# Nanobody substitutions against a cupin type-2 domain-containing protein

The site on this cupin type-2 domain-containing protein posed a problem of mixed chemistry. Its strands and loops placed hydrophobic and aromatic side chains among asparagines, serines and lysines, so a binder had to cover nonpolar surface without stranding polar groups. All structures and outcomes described here are unverified predictions from a model, not measurements.

Target sequence: MPLSSTEDRLGRPSRSRVEKKQRRKSANFNFSLVNFYAGAKNKFHSHTSDQILFVTKGEGIVASEAEEVGISTGDTAFIPAGEKHWHGAADGQDFTHISLTGADSETTQYDD

Starting nanobody, 112 residues: EVQLVESGGGLVQAGGSLRLSCVASGIDISTYKLAWYRQPPGNERDWVATIVDGTTTYADSVKGRFTVSRDNAKNTLYLQMNSLEPEDTATYYCWDNSVYIWGQGTLVTVSS

A model of the two together, with the target as the first chain:
């Protein structure tokens, strides 16, 4: 391989686009960090867009009408548009996740 | 359990002011999309105002009279309502669009 020695010599500029530093907002996505404390959970709801949850800390549960699934740091949950679900911290635990939905997503809550 | 609790409602004369509070427990509101809605007697819930990451938006009917803000240290969302009109009579609810929870509501009555 050379040689790519030309590629090595040219190198990639040491430029990085660090999202944290730029503090930019997406036109297409709602992106947020959500903290649940001490086993707190939300209620059944659905979204008009897909939702992605990515666990950054702790232990949580994601539930549909059919099942409950434990999730932990590093896990990703995909919730299709229209699917009735809830999520939150596992009992006695704290739980932090990223939430990603479409920017125009609308939410319906079901627990009156 | 995630909870939102509204307070500060009451009877006020037209032209007066009130400040509503919404205190969150079980979650941290510092990074969330939060909103105020209101339900006039005998009517559907109407959107009033939204705050997302410091950016505020308002329904046309309240623009210039109402101000939404938050105090992250107190985990509290506020709605300052000035120049109140009888048409502002409603039960006011806060909504957390990160965990999709409504509060119980606080009644505001504006008399002529």
């Amino acid at each position: 391989m050379p040689l790519s020695s030309t590629e090595d010599r040219l190198g990639r500029p040491s430029r990085s686009r660090v999202e944290k530093k730029q503090r930019r907002k997406s036109a297409n996505f709602n992106f947020s960090l959500v903290n649940f404390y001490a086993g707190a959970k939300n209620k059944f709801h659905s979204h008009t867009s897909d939702q992605i949850l990515f666990v950054t800390k702790g232990e949580g549960i994601v539930a549909s009408e059919a099942e409950e699934v434990g999730i932990s740091t590093g896990d990703t949950a995909f919730i299709p548009a229209g699917e009735k679900h809830w999520h939150g911290a596992a009992d006695g635990q704290d739980f932090t996740h990223i939430s990603l939905t479409g920017a125009d997503s609308e939410t319906t809550q079901y627990d009156d | 359990e995630v909870q939102l609790v509204e307070s500060g409602g009451g009877l006020v004369q037209a032209g007066g002011s009130l400040r509503l509070s919404c205190v969150a427990s079980g979650i941290d509101i510092s990074t969330y999309k939060l909103a105020w809605y209101r339900q006039p007697p005998g009517n559907e819930r109407d959107w009033v105002a939204t705050i997302v990451d410091g950016t505020t938006t308002y329904a046309d009917s309240v623009k210039g009279r109402f101000t939404v803000s938050r105090d992250n240290a107190k985990n509290t969302l506020y709605l300052q309502m000035n120049s109140l009109e009888p048409e502002d009579t409603a039960t006011y609810y806060c909504w957390d669009n990160s965990v999709y929870i409504w509060g119980q509501g606080t009644l505001v009555t504006v008399s002529s």

Numbering ran sequentially along each chain, without an antibody scheme. Each design was built on, and compared with, the best so far, called the baseline.

## 1. S98N

Ser98, in the binder's CDR3, only grazed target Ser32 and Val34. The model expected binding to rise with S98N, which entered the baseline. Asn98 touched the same residues just as lightly, so the contacts did not explain the gain.

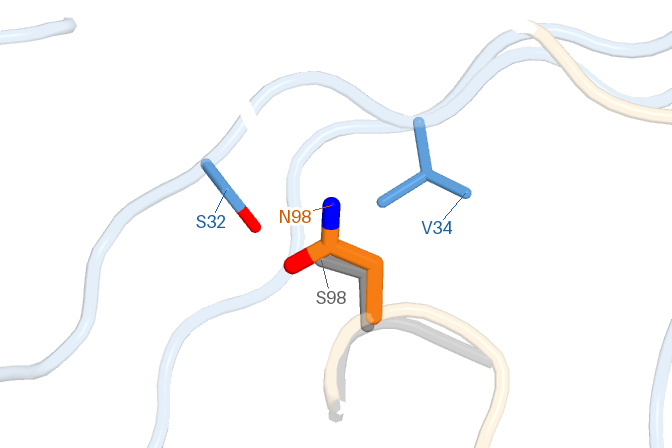
S98N near target Ser32 and Val34, with the old side chain gray, the new one orange and target residues blue. These views use one predicted model apiece and draw its polar contacts as dashes; the discussion ignores those that don't recur across predictions.

## 2. V99E

Val99 in CDR3 rested against target Phe36, and its backbone hydrogen-bonded to target Asn42. Scoring placed V99E far below the baseline in predicted binding. The model could not place the variant reliably, probably because a carboxylate is costly to bury against an aromatic ring.

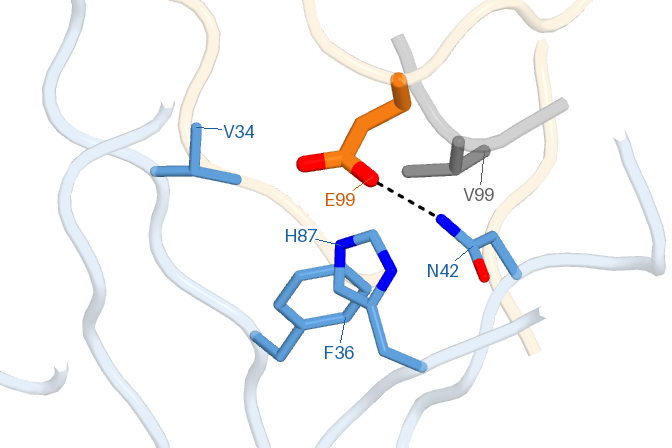
V99E with target Val34, Phe36 and Asn42.

## 3. Y32N

Tyr32 in CDR1 lay against target Val34 and hydrogen-bonded to the backbone of target Asn35. For Y32N, predicted affinity improved, and the substitution was kept. Asn32 merely brushed target Leu33. Lost contacts could not account for a gain, though removing the ring may have let the loop settle more comfortably.

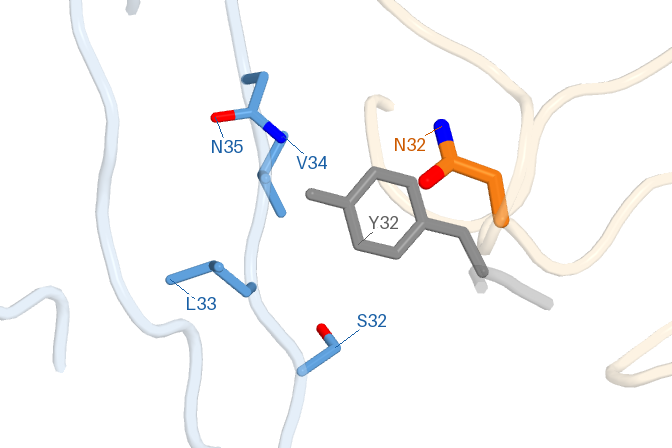
Y32N beside target Ser32, Leu33, Val34 and Asn35.

## 4. D28W+T31N

In CDR1, Asp28 touched target Tyr37, while Thr31 by then had no lasting contact. The computed verdict on D28W+T31N was beneficial, and both were carried forward.

Trp28 lay against target Asn35 and Tyr37 and formed a backbone-to-backbone hydrogen bond with Asn35, while Asn31 remained unengaged. Hydrogen bonds also appeared from the binder's Gly26 backbone to target Tyr37, and from binder Asn98 to the target's Leu33 backbone. The broad indole plausibly covered this surface better than a carboxylate, but neither substitution was tested alone.

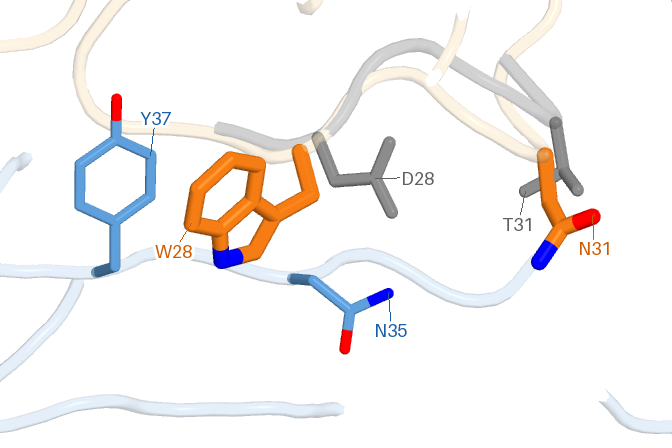
D28W+T31N with target Asn35 and Tyr37.

## 5. I27Y

Ile27 in CDR1 sat against target Asn35 and Phe36. The model expected binding to hold roughly steady with I27Y, and the baseline kept isoleucine. Tyr27 retained only the Phe36 contact. Elsewhere, gains such as binder Tyr100 bonding to target Gln51 seemed to offset losses such as binder Ile101 leaving target Asn42 and Lys43.

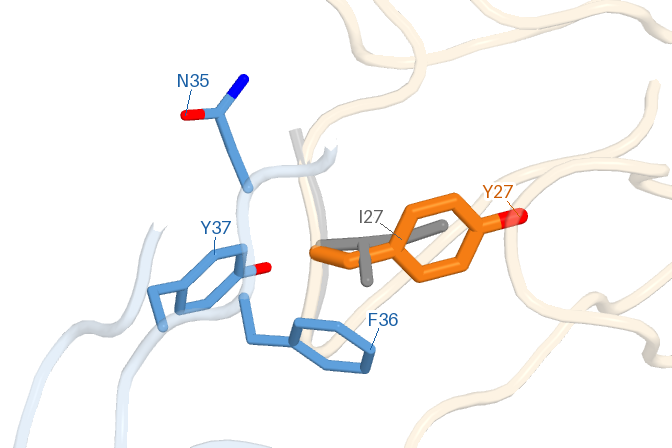
I27Y beside target Asn35, Phe36 and Tyr37.

## 6. Y100I

Tyr100 in CDR3 contacted target His45, His47 and Thr107. Scoring put Y100I below the baseline in predicted binding, and it was dropped. Ile100 reached only Thr107, the binder shifted, and its Ile101 lost target Asn42 and Lys43. A short, branched, wholly nonpolar side chain probably suited this polar patch poorly.

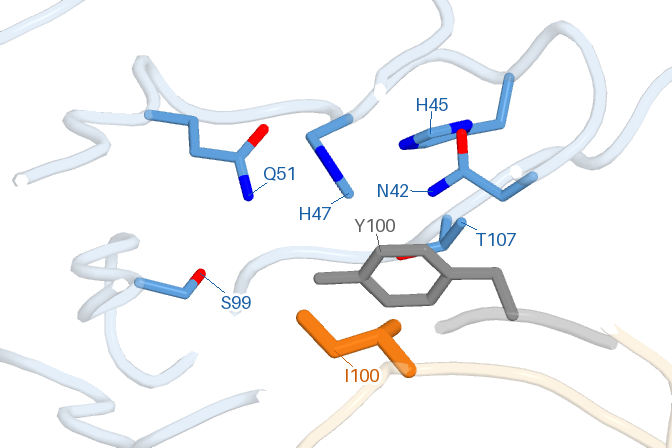
Y100I with target His45, His47 and Thr107.

## 7. G26E

Gly26 in CDR1 used its backbone to hydrogen-bond with target Tyr37, including a bond between the two main chains. For G26E, predicted affinity declined sharply. No dependable binding arrangement emerged. Glycine allows close approach and unusual backbone angles, and a side chain could have compromised either.

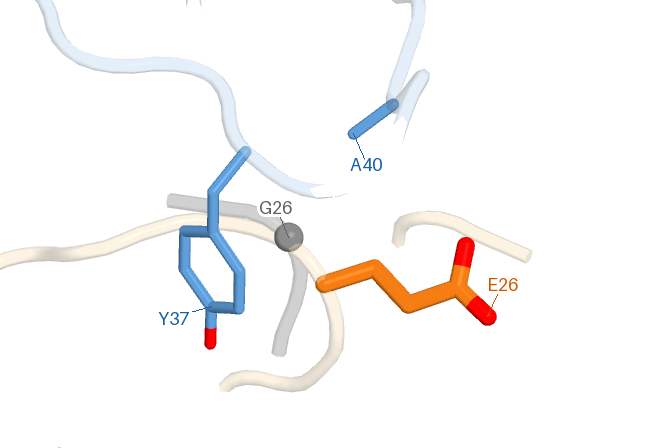
G26E near target Tyr37 and Ala40.

## 8. W28A+Y100F

Binder Trp28 covered target Asn35 and Tyr37 and paired with the Asn35 backbone, while binder Tyr100 met target His45, His47 and Thr107. The computed verdict on W28A+Y100F was strongly detrimental. The complex could not be modelled with confidence. Losing the indole surface, the tyrosine hydroxyl or both could have been responsible.

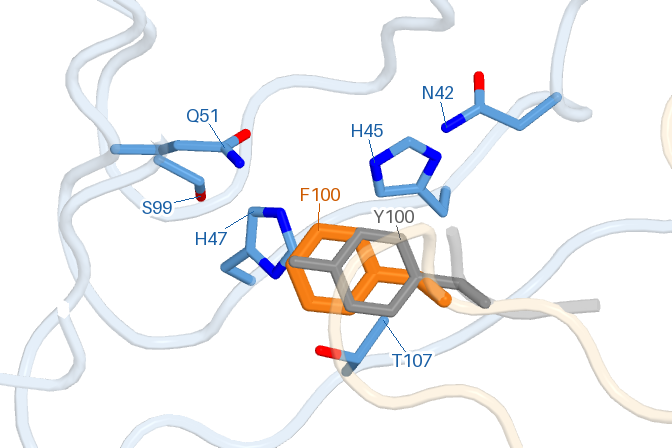
Y100F with target His45, His47, Gln51 and Thr107.

## 9. G26S+V99T

Binder Gly26 bonded to target Tyr37, and binder Val99 engaged target Phe36 and Asn42. The model expected binding to fall steeply with G26S+V99T. The binder's position became uncertain. Serine added bulk at a close backbone contact and threonine put a hydroxyl at a hydrophobic one, but their effects could not be separated.

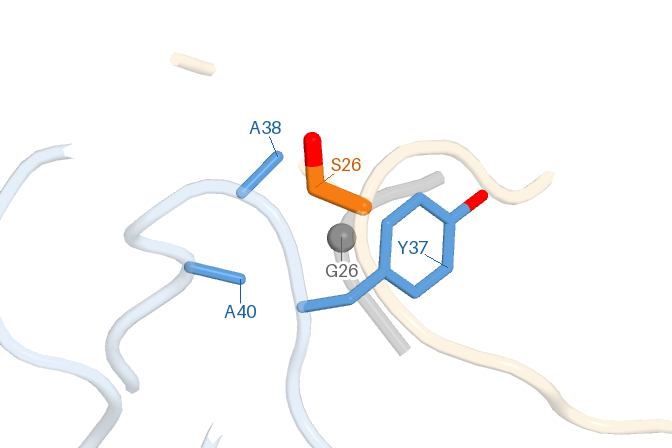
G26S near target Tyr37, Ala38 and Ala40.

## 10. G26L+N98T

Binder Gly26 paired with target Tyr37, and binder Asn98 hydrogen-bonded to the backbone of target Leu33. Scoring left G26L+N98T far beneath the baseline in predicted binding. No credible complex resulted. Leucine may have crowded the backbone pairing, leaving threonine's own effect unknown.

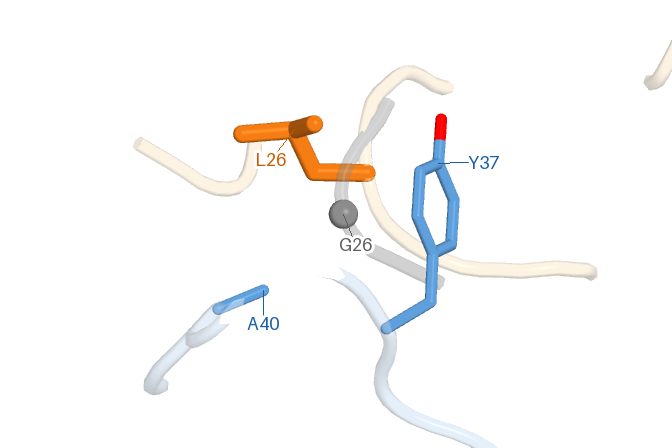
G26L near target Tyr37 and Ala40.

## 11. D53Y+I101F

Asp53 in CDR2 formed a salt bridge with target Arg23, and Ile101 in CDR3 touched target Asn42 and Lys43. For D53Y+I101F, predicted affinity declined, and neither was kept. The binder moved, with Tyr53 only skimming target Arg15 and Phe101 keeping isoleucine's partners. The lost charge pair was a plausible cause, although the bulkier phenylalanine could have contributed.

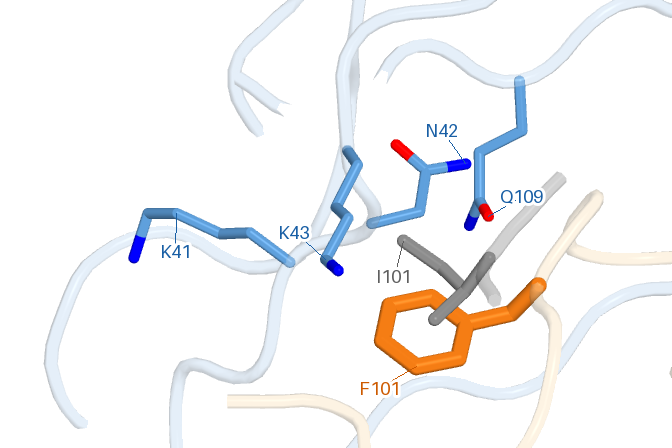
I101F with target Lys41, Asn42 and Lys43.

## 12. G26S

Binder Gly26, hydrogen-bonded to target Tyr37, was here replaced by serine alone. The computed verdict was severely detrimental. The model found no trustworthy placement. Even a small, uncharged side chain was therefore disruptive, suggesting a need for glycine's geometry. G26S alone could also have explained design 9.

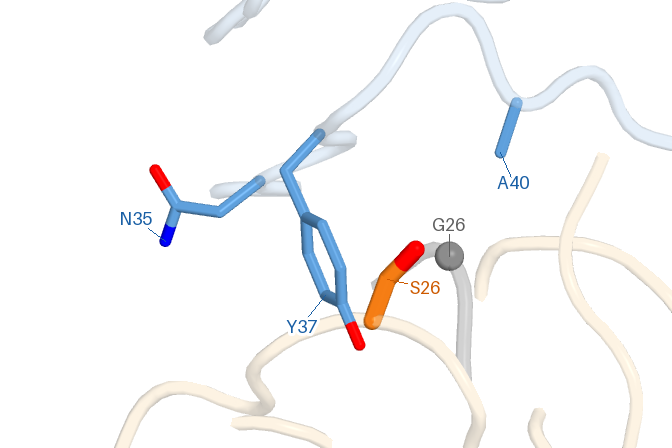
G26S laid onto the earlier design's pose, near target Asn35, Tyr37 and Ala40.

## 13. V99Y

Binder Val99 still contacted target Phe36 and bonded through its backbone to target Asn42. The model expected binding to drop heavily with V99Y. The variant had no well-defined bound position. Together with V99E, this suggested a snug hydrophobic space that accepted neither a charge nor a large ring.

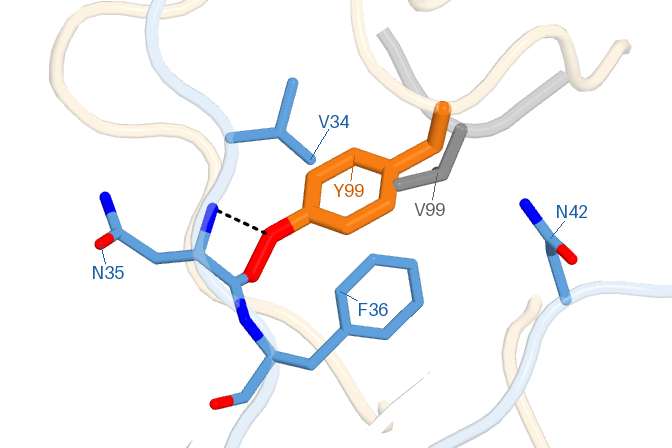
V99Y with target Val34, Phe36 and Asn42.

## 14. V99I+Y100Q

In CDR3, Val99 met target Phe36 and Asn42, and Tyr100 met target His45, His47 and Thr107. Scoring placed V99I+Y100Q above the baseline in predicted binding, and both were adopted.

The binder shifted. Ile99 spanned target Val34 and Phe36, while Gln100 gave up the histidines and hydrogen-bonded to target Thr107. Binder Asn98 gained contact and a backbone hydrogen bond with target Ser32, and binder Val2 reached target Asn42, although binder Ile101 lost Asn42 and Lys43. An extra carbon plausibly filled the hydrophobic space while the amide suited the threonine hydroxyl, but only the pair could be credited.

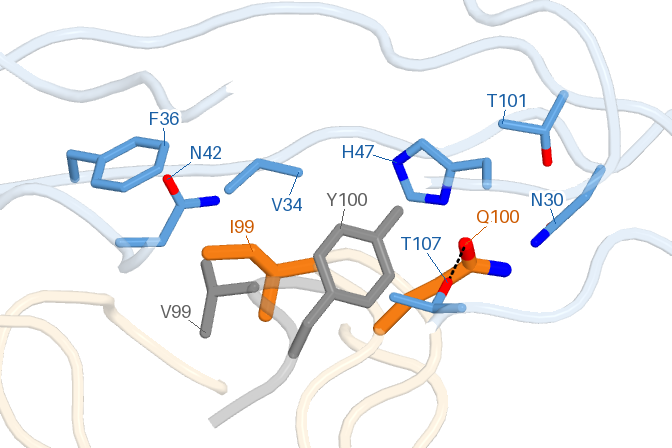
V99I+Y100Q with target Val34, Phe36, His47 and Thr107.

## 15. I27T+I99V

Binder Ile27 lay against target Asn35 and Phe36, and binder Ile99 against target Val34 and Phe36. For I27T+I99V, predicted affinity declined greatly, and the baseline stood.

Thr27 hydrogen-bonded to target Asn35 and its backbone but left Phe36, while Val99 kept both partners. The binder moved, losing backbone bonds from its Trp28 to target Asn35 and from its Asn98 to target Ser32, along with its Val2 contact to target Asn42. Since valine had served in earlier baselines, reduced hydrophobic cover at position 27 seemed the likelier cause, though this was not isolated.

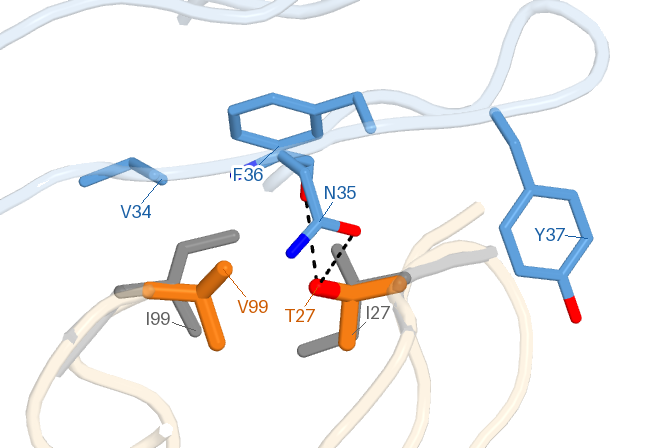
I27T+I99V with target Val34, Asn35 and Phe36, the old binder laid onto the new pose.

## 16. G26I+S30Y

In CDR1, Gly26 bonded to target Tyr37, while Ser30 had no persistent contact. The computed verdict on G26I+S30Y was strongly detrimental. The model settled on no convincing complex. This matched every other replacement of Gly26, so little could be inferred about Tyr30.

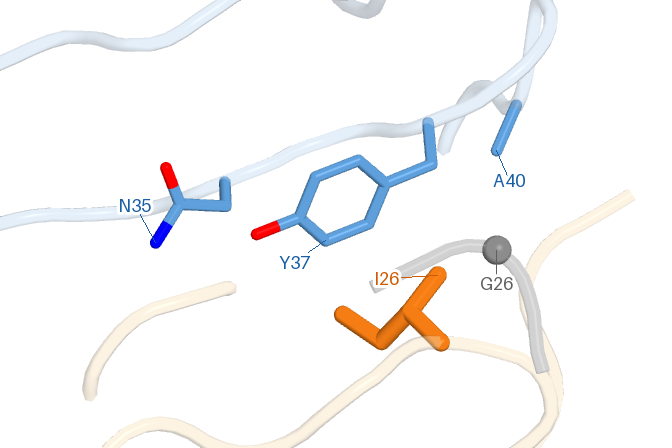
G26I near target Asn35, Tyr37 and Ala40.

## The resulting design

The best overall was design 14, carrying D28W+T31N+Y32N+S98N+V99I+Y100Q. Its predicted binding was far better than the starting nanobody's, with moderate confidence in the interface.

Final sequence: EVQLVESGGGLVQAGGSLRLSCVASGIWISNNKLAWYRQPPGNERDWVATIVDGTTTYADSVKGRFTVSRDNAKNTLYLQMNSLEPEDTATYYCWDNNIQIWGQGTLVTVSS

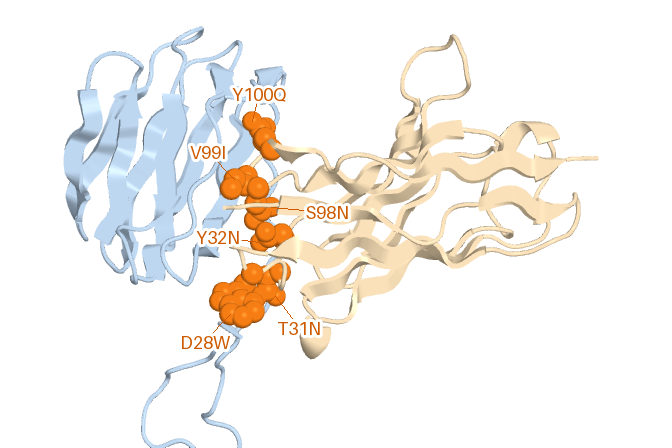
The final complex, target pale blue and binder pale orange, with side chains that differ from the start as orange spheres.

## What the target wanted

The predictions favored a CDR1 whose backbone paired with target Asn35 and Tyr37. That meant glycine at binder position 26, a sizeable side chain such as isoleucine or tyrosine at 27, and tryptophan at 28, adopted together with Asn31. Asparagine was preferred over tyrosine at 32.

Target Phe36 formed the hydrophobic center, covered by binder Val2, Ile27 and a compact aliphatic residue at 99. Around it, CDR3 amides supplied hydrogen bonds: Asn97 to target Asn30, Asn98 to the target's Leu33 backbone, and Gln100, favored in combination with Ile99, to target Thr107. Framework Glu1 added a salt bridge to target Lys43.

The predictions argued against replacing Gly26, placing a negative charge or large ring at 99, or using isoleucine at 100. They also cautioned, from paired substitutions only, against shrinking Ile27 or Trp28 and against replacing Asp53.